Nanobody mutations against a gamma-butyrobetaine hydroxylase-like domain

The target is a gamma-butyrobetaine hydroxylase-like N-terminal domain-containing protein from Bdellovibrionota.

Target sequence: MNVTPTQIGPYSSTEMLVSWNTGEKYAVPYIELRYYCPCASCVDEHTGERTIQRTSISPDIRPTDVQLVGRYAVQIYWSDQHSTGMYHYDRLHELCRKQGRALAQ

Starting nanobody, numbered sequentially along the chain: DVQLVESGGGLVHPGGSLRLSCAASGRTVSINSMGWFRQAPGKDREFVAAIKMSSGLTYYADSVQGRFTISRDNDKNSVYLQMNSLKPEDTAVYYCAARVRSRFGLAEDDFDYWGRGTQVTVSS

The two are predicted to dock like this:
């Protein structure tokens, strides 16, 4: 079964709520989502290493918008005006599991 | 300007269902999102549900998750709130809201246009 988000929105001042068609719900820190942005500015395309530093991200980082791209990705627009990363659903789900915390259903 | 008109409110017993409608008119091509807020007597207006008109992406308050469903009809510039398993604490005036800017937030001040409200009363 392909995982798809069914709900995306603010959970707290620092966390995004992401609900999935599996019934799972997560609170994911905005800084983790921003740090793990998959775009070429944040990841070296040759080595696969993160080029962004956590310390370069404002502690007040937050989304200004979220848009679905087709039926397979989420684009997050950030308060530092970064918007070039597309979070494919499987990548976003992995970020939820590894960097977020599961919420009671 | 955008005008919003709610309908479908009423009196229902606990466990019952109601369906609210909100029709938008005026400059409707500019609407990004529509949603519902509610206000019980003596309380602040609180978020219930929202939908992005272009994608259908939804968000629900925890208190209504699994019981309420927001849906859209872009041809009629309308949104609907199906309310199932109603409880006395769902008693409130329900307000339709709309915004023209794409935004992440779901606070009252993130919405630009408001309807006059429709009363929902859940009582035995």
């Amino acid at each position: 079964m392909n995982v798809t988000p069914t709900q995306i929105g603010p959970y707290s001042s620092t966390e995004m709520l992401v609900s999935w068609n599996t019934g799972e719900k997560y609170a994911v820190p905005y800084i983790e989502l921003r740090y793990y942005c998959p775009c070429a500015s944040c990841v070296d395309e040759h080595t696969g290493e993160r080029t962004i530093q956590r310390t370069s991200i404002s502690p007040d980082i937050r989304p200004t918008d979220v848009q679905l791209v087709g039926r397979y990705a989420v684009q997050i627009y950030w308060s530092d005006q970064h918007s070039t990363g597309m979070y494919h659903y499987d990548r976003l789900h992995e970020l939820c599991r590894k960097q977020g915390r599961a919420l009671a259903q | 300007d955008v005008q919003l008109v709610e309908s479908g409110g009423g009196l229902v017993h606990p466990g019952g269902s109601l369906r609210l409608s909100c029709a938008a008119s005026g400059r409707t091509v500019s609407i990004n999102s529509m949603g519902w807020f509610r206000q019980a007597p003596g309380k602040d207006r609180e978020f219930v549900a929202a939908i992005k008109m272009s994608s259908g992406l939804t968000y629900y308050a925890d208190s209504v998750q699994g019981r309420f469903t927001i849906s859209r009809d872009n041809d009629k510039n309308s949104v609907y709130l199906q309310m199932n398993s109603l409880k006395p604490e769902d008693t409130a005036v329900y307000y339709c809201a709309a915004r023209v800017r794409s935004r992440f937030g779901l606070a009252e001040d993130d919405f630009d246009y408001w309807g006059r409200g429709t009363q929902v009363t859940v009582s035995s």

All structures and effects below are computed by a model, not measured, and real binding may differ.

1. Thr58 to Ile in CDR2, with Arg103 to Ala in CDR3, is predicted to be beneficial, and this mutant becomes the working design. Before and after, position 58 only grazes target Thr6, Gln7 and Ile8, as position 103 does target Thr64 and Asp65. Nanobody Ser55 now meets target Leu68 and Ser102 rests against target Asp65, while Tyr59 loses its packing with target Pro10. The mutated residues' own contacts do not explain the gain.

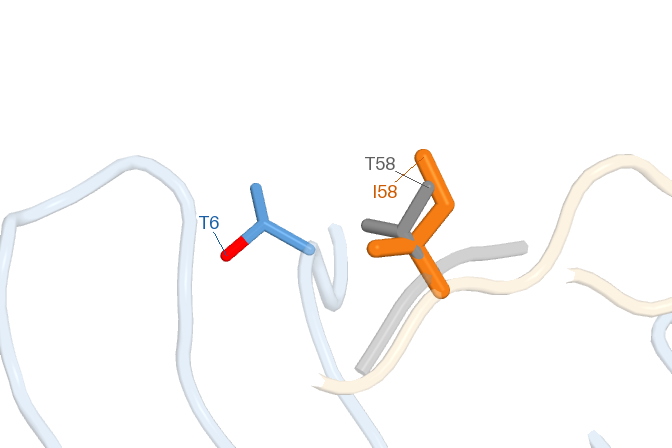
Thr58 to Ile near target Thr6, with the old side chain gray, the new one orange and target residues blue. Here and below, any dashes link polar atoms that lie close in one sampled model; only those that persist from model to model count as bonds in the text.

2. Leu106 to Met in CDR3 is also predicted to be beneficial and is carried forward. Both side chains lie against target Pro10. Nanobody Tyr59 recovers its packing with that proline, and Ile58 forms a backbone hydrogen bond with target Ile8. Flexible, unbranched methionine may let CDR2 settle closer to this strand.

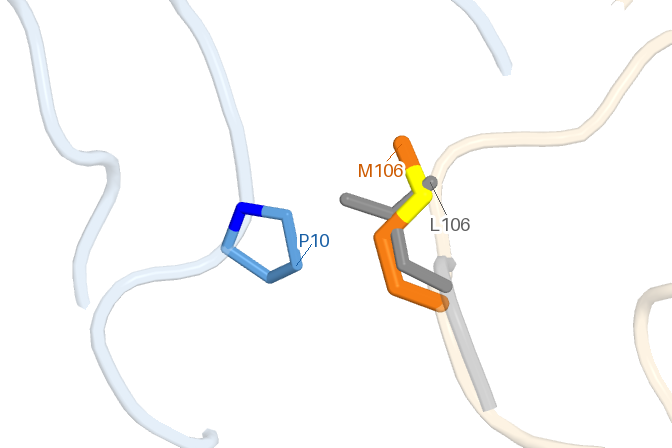
Leu106 to Met beside target Pro10.

3. Ser55 to Val in CDR2 and Ala103 to Gln in CDR3 are together predicted to be deleterious, so the working design stays. Val55 touches target Leu68 as the serine does. Gln103 gains a hydrogen bond through backbone to target Asp65, and nanobody Leu57 reaches target Gln7, but Ser102 loses its packing with Asp65. These small exchanges give no clear cause.

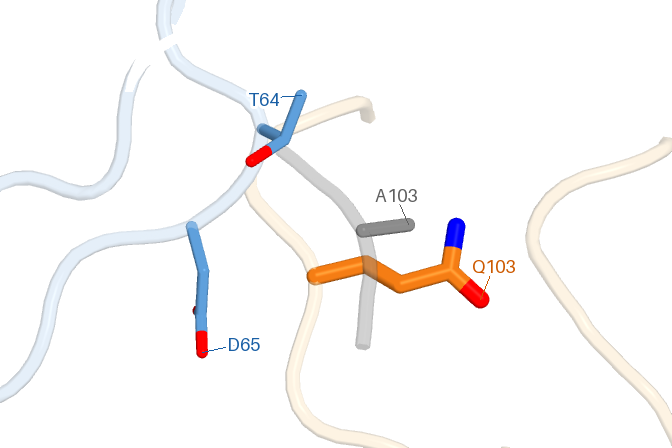
Ala103 to Gln with target Thr64 and Asp65.

4. For Ser54 to Phe with Tyr59 to Asn, both in CDR2, the prediction is strongly deleterious, and neither is kept. Tyr59 covers target Ile8, Gly9, Pro10 and Leu17 and hydrogen bonds to the Pro10 backbone, whereas Asn59 holds no lasting contact. The nanobody docks differently: position 54 leaves the vicinity of target Gln67 for Gly9, Pro10, Met16, Pro63 and Val66, a patch otherwise occupied by nanobody Phe104. Losing one aromatic anchor while adding another may encourage the shift.

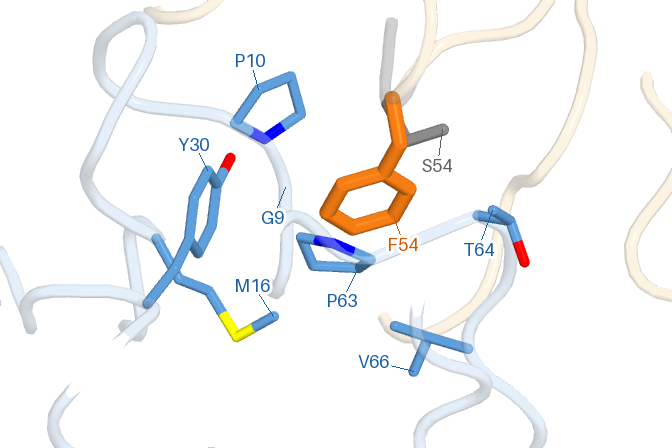
Ser54 to Phe, with the old binder laid onto the new pose, among target Gly9, Pro10, Met16, Tyr30, Pro63, Thr64 and Val66.

5. Leu57 to Arg in CDR2 is predicted to be strongly deleterious and is dropped. The leucine sits against target Ile8 and Leu68, bridging nonpolar side chains from two strands. With arginine, the model cannot place the nanobody reliably. A long, charged side chain probably suits this greasy surface poorly.

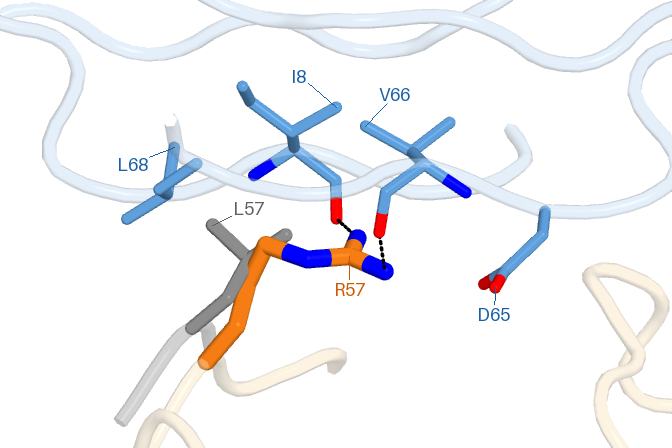
Leu57 to Arg with target Ile8, Asp65, Val66 and Leu68.

6. Combining Ser33 to Asp in CDR1 with Ser102 to Pro in CDR3 is predicted to be beneficial, giving a new working design. Position 33 stays off the target. Pro102 still leans on target Asp65 but gives up serine's hydrogen bond, and nanobody Phe104 loses its backbone bond with target Thr64. In return, CDR2 engages more: Lys52 lies along target Gln67, Ser54 hydrogen bonds to it, and Leu57 reaches target Val66. Proline may stiffen the loop usefully, though neither mutation is tested alone.

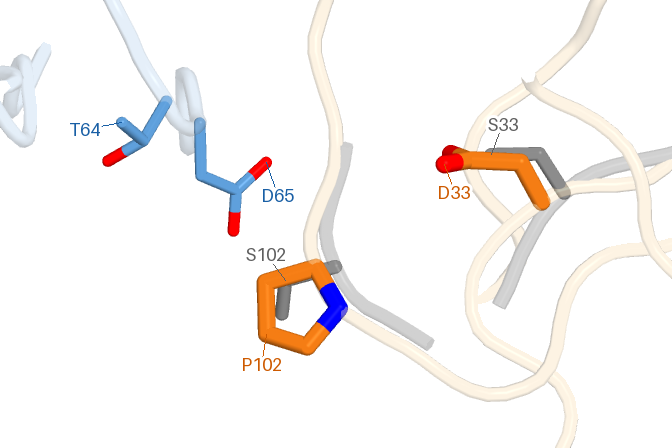
Ser102 to Pro and Ser33 to Asp, with target Thr64 and Asp65.

7. Asn32 to Tyr in CDR1 is predicted to be neutral and is not adopted. Neither residue has a persistent contact with the target, so the added ring seems to have nothing to work against. Nanobody Leu57 slips off target Val66 at no evident cost.

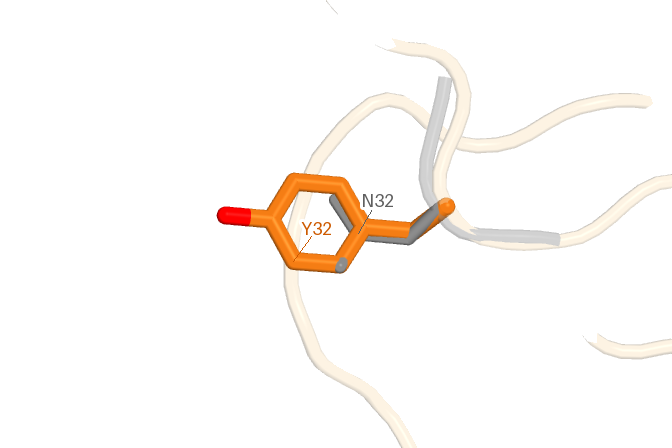
Asn32 to Tyr, with no target residue close enough to be drawn.

8. The mutant pairing Tyr59 to Phe in CDR2 with Phe104 to Val in CDR3 is predicted to be strongly deleterious and is discarded. No dependable binding arrangement emerges. In the working design, Phe104 nestles among target Gly9, Pro10, Met16, Tyr30, Pro63 and Val66, a largely nonpolar patch that valine is probably too small to fill. Phe59 also lacks the hydroxyl needed for the hydrogen bond to target Pro10, and this mutant cannot separate the two losses.

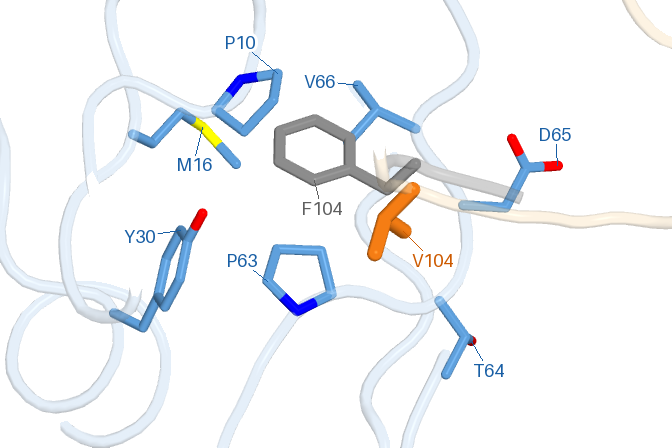
Phe104 to Val, laid onto the earlier design's pose, with target Pro10, Met16, Tyr30, Pro63 and Val66.

9. Tyr59 to Val with Phe104 to Ser is likewise predicted to be strongly deleterious, leaving the working design unchanged. The docking is again uncertain. Both rings around target Gly9 and Pro10 are gone, and a short branched residue and a small polar one presumably cannot cover the same surface.

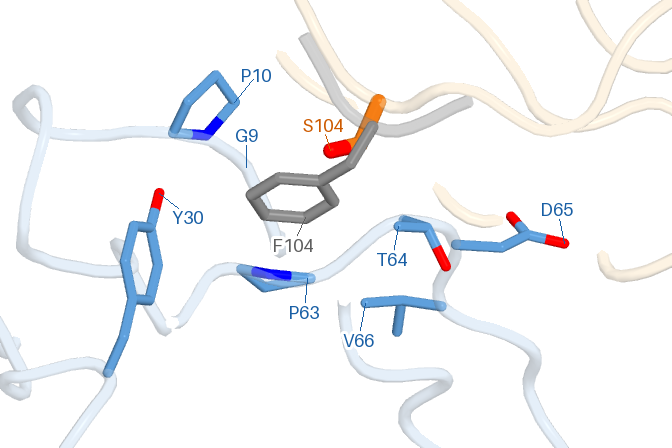
Phe104 to Ser, laid onto the earlier design's pose, with target Gly9, Pro10, Tyr30, Pro63 and Val66.

10. A strongly deleterious effect is predicted for Tyr59 to Gly with Pro102 to Asp, and both are set aside. The model settles on no convincing complex. Glycine removes the whole side chain that covers target Ile8 to Pro10 and Leu17, while Asp102 would put a negative charge beside target Asp65. Either could contribute.

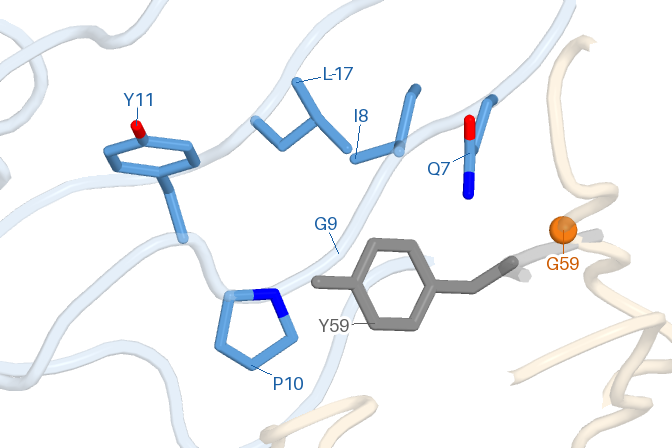
Tyr59 to Gly with target Gln7, Ile8, Gly9, Pro10, Tyr11 and Leu17.

11. Lys52 to Tyr in CDR2, with Met106 to Leu in CDR3, is predicted to be strongly deleterious and is not kept. Lys52 forms a salt bridge with target Asp65 and lies along Gln67, whereas Tyr52 merely brushes target Ile8 to Pro10. Nanobody Ser55 and Leu57 lose target Leu68 and Val66 respectively, and Ile58 loses its backbone bond. Leu106 still meets target Pro10. Undoing mutant 2 probably costs something, but the broken charge pair is a plausible reason for so large a drop.

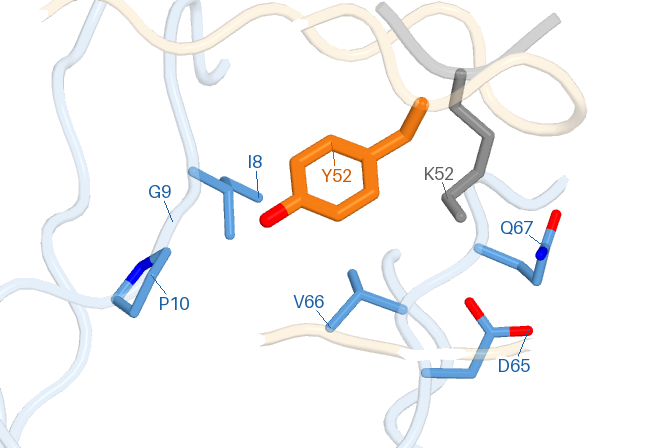
Lys52 to Tyr with target Ile8, Gly9, Pro10, Asp65, Val66 and Gln67.

12. Leu57 to Ser in CDR2 and Gly105 to Ala in CDR3 are jointly predicted to be strongly deleterious, and the working design stands. Leucine spans target Ile8, Val66 and Leu68, but serine only skims Leu68. Nanobody Ser54, Ser55 and Ile58 lose their holds on the target too. Position 105 remains at the fringe of target Pro10, so the missing nonpolar bulk at 57 is the likelier cause.

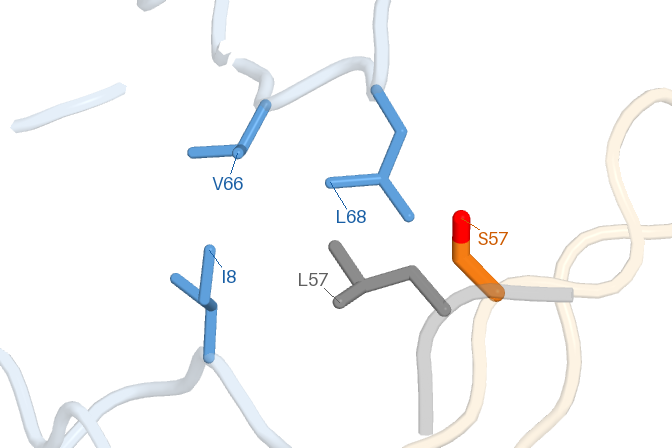
Leu57 to Ser with target Ile8, Val66 and Leu68.

13. On its own, Tyr59 to Asn is predicted to be deleterious and is dropped. Asparagine hydrogen bonds to the backbone of target Ile8, but the ring's packing and the bond to target Pro10 disappear, along with nanobody Ile58's backbone bond. A polar contact apparently cannot replace the ring. The penalty is milder than in mutant 4, which also carries Phe54 and comes from an earlier working design.

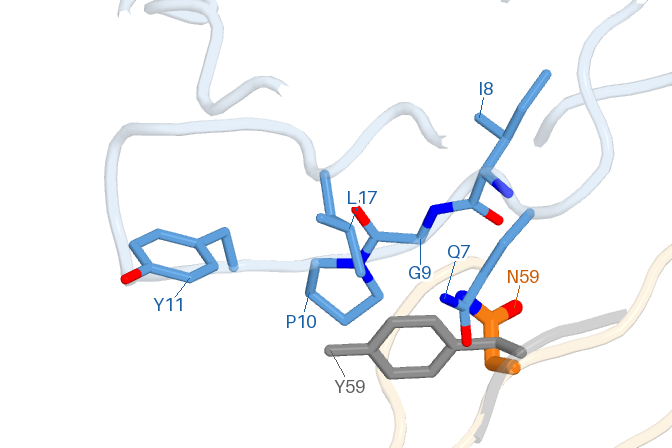
Tyr59 to Asn with target Gln7, Ile8, Gly9, Pro10, Tyr11 and Leu17.

14. Tyr59 to Phe with Gly105 to Arg comes out neutral in the prediction, so the working design is retained. Phe59 keeps the packing with target Ile8, Gly9, Pro10 and Leu17 without the hydrogen bond, and Arg105 finds no stable partner. The backbone bond to target Thr64 passes from nanobody Ala103 to Phe104. The ring at 59 seems to matter more than its hydroxyl, which points to Phe104 to Val as the main problem in mutant 8.

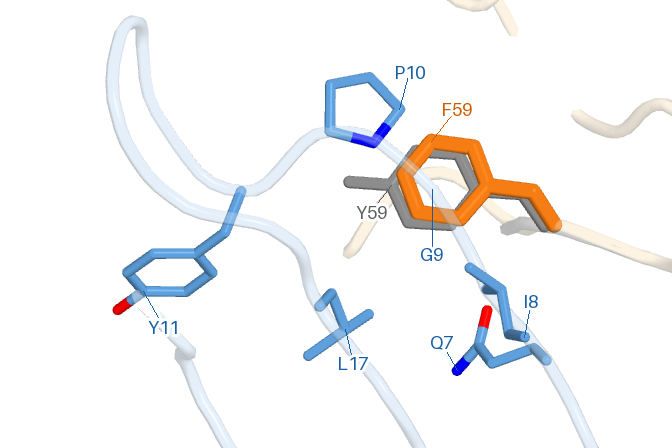
Tyr59 to Phe with target Gln7, Ile8, Gly9, Pro10, Tyr11 and Leu17.

15. Lys52 to Asp with Leu57 to Ile, both in CDR2, is predicted to be strongly deleterious and is abandoned. The nanobody has no well-defined placement. Aspartate would turn the attraction to target Asp65 into repulsion. Isoleucine stays nonpolar but branches nearer the backbone, which may alter its fit against target Ile8, Val66 and Leu68.

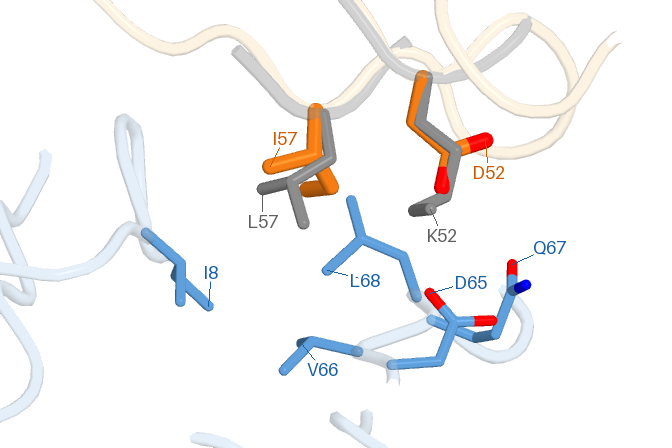
Leu57 to Ile and Lys52 to Asp, laid onto the earlier design's pose, with target Ile8, Asp65, Val66, Gln67 and Leu68.

16. The prediction for Ser55 to Phe with Leu57 to Ala is strongly deleterious, and neither is carried forward. Phe55 adds target Gln67 to the existing Leu68 contact, but Ala57 loses target Ile8 and Val66 and scarcely reaches Leu68. Hydrogen bonds from nanobody Ser54 and Ala103 also go. Extra bulk at 55 does not appear to make up for a shortened 57.

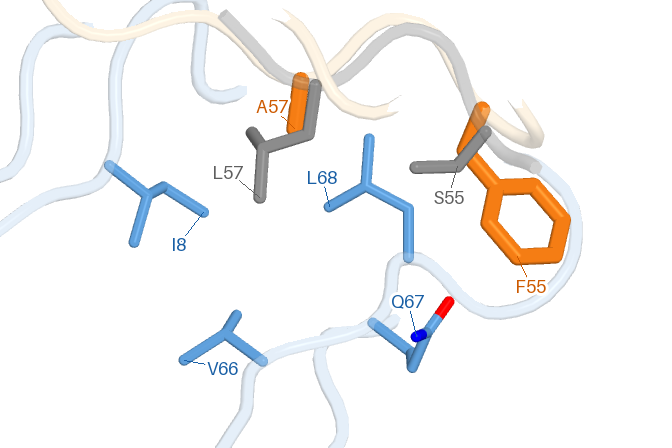
Leu57 to Ala and Ser55 to Phe with target Ile8, Val66, Gln67 and Leu68.

17. Ser54 to Leu with Leu57 to Tyr is predicted to be strongly deleterious and is passed over. The model is unsure where the nanobody sits. Leucine cannot make Ser54's side-chain hydrogen bond to target Gln67, and tyrosine may be too large for the space by target Ile8, Val66 and Leu68.

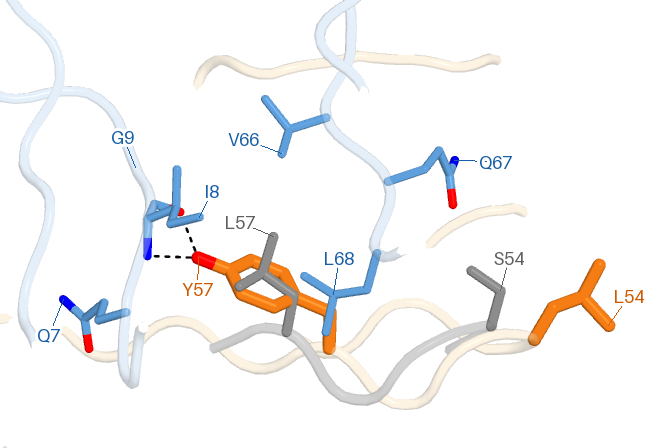
Leu57 to Tyr and Ser54 to Leu with target Gln7, Ile8, Gly9, Val66, Gln67 and Leu68.

18. Ser55 to Thr, Leu57 to Val and Ala103 to Lys are together predicted to be strongly deleterious, so the working design holds. Val57 keeps target Leu68 but falls short of Ile8 and Val66, and Thr55 makes only glancing contact with target Gln67 and Leu68. Lys103 forms no salt bridge with nearby target Asp65, and the backbone bond to target Thr64 moves to nanobody Phe104. Reduced reach at 57 would fit the serine and alanine results, though it is not isolated here.

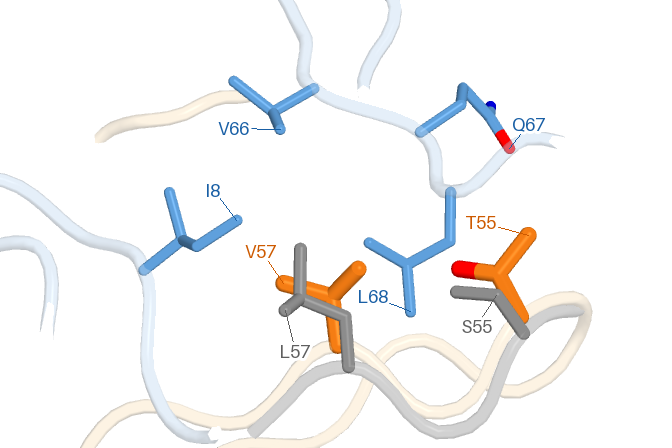
Leu57 to Val and Ser55 to Thr with target Ile8, Val66, Gln67 and Leu68.

19. Val100 to Thr, Pro102 to Ser and Gly105 to Trp, all in CDR3, are predicted to be beneficial as a set and enter the working design. Where glycine hardly meets target Pro10, Trp105 lies against Pro10, Tyr30 and Arg62 and hydrogen bonds to the Pro63 backbone. Ser102 hydrogen bonds to target Asp65 and Gln67, while position 100 stays off the target. Nanobody Ala103 gains a bond to target Asp65, and framework Gln65 one to target Lys25, although CDR2 loses its contacts with target Gln67 and Val66. The broad indole ring plausibly helps by extending the interface, but the credit cannot be divided.

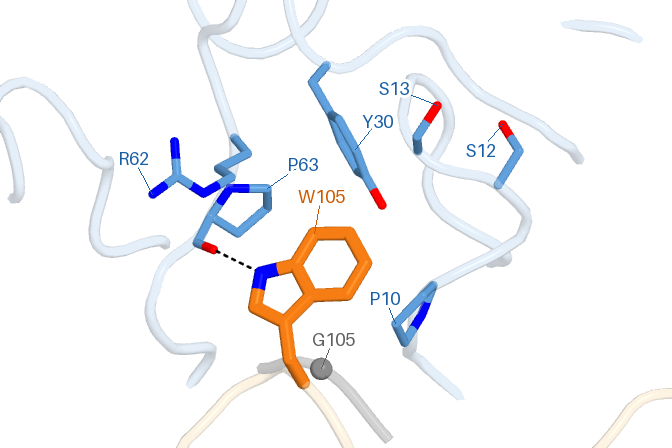
Gly105 to Trp with target Pro10, Ser12, Ser13, Tyr30, Arg62 and Pro63.

Mutant 19 is the best design overall, predicted to be far better than the start and to have a confidently modelled interface. It carries Ser33 to Asp, Thr58 to Ile, Val100 to Thr, Arg103 to Ala, Gly105 to Trp and Leu106 to Met.

Final sequence: DVQLVESGGGLVHPGGSLRLSCAASGRTVSINDMGWFRQAPGKDREFVAAIKMSSGLIYYADSVQGRFTISRDNDKNSVYLQMNSLKPEDTAVYYCAARTRSAFWMAEDDFDYWGRGTQVTVSS

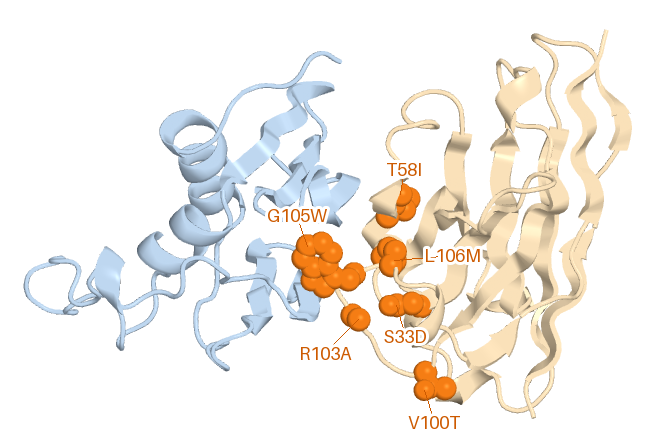
The whole final complex, with the target pale blue, the nanobody pale orange and the side chains that differ from the start as orange spheres.

The predictions favor a binder that surrounds target Gly9 and Pro10 with aromatic rings: Tyr or possibly Phe at 59, Phe at 104 reaching toward target Met16, Tyr30 and Val66, and probably Trp at 105 toward target Arg62. They favor Leu at 57 between target Ile8 and Leu68, and Met over Leu at 106. On the polar side, they favor Lys52 paired with target Asp65, with Ser or Pro at 102 alongside. Backbone hydrogen bonds from nanobody Ile58 to target Ile8 and from CDR3 to target Thr64 and Asp65 complete the fit, while CDR1 makes no steady contact at the positions tried.

The predictions disfavor removing the ring at 59 or 104, replacing Lys52, placing an acid near target Asp65, adding bulk at 54, or exchanging Leu57 for anything smaller, larger, charged or differently branched. Most of these warnings come from combined mutations; only Leu57 to Arg and Tyr59 to Asn are predicted to be deleterious in isolation.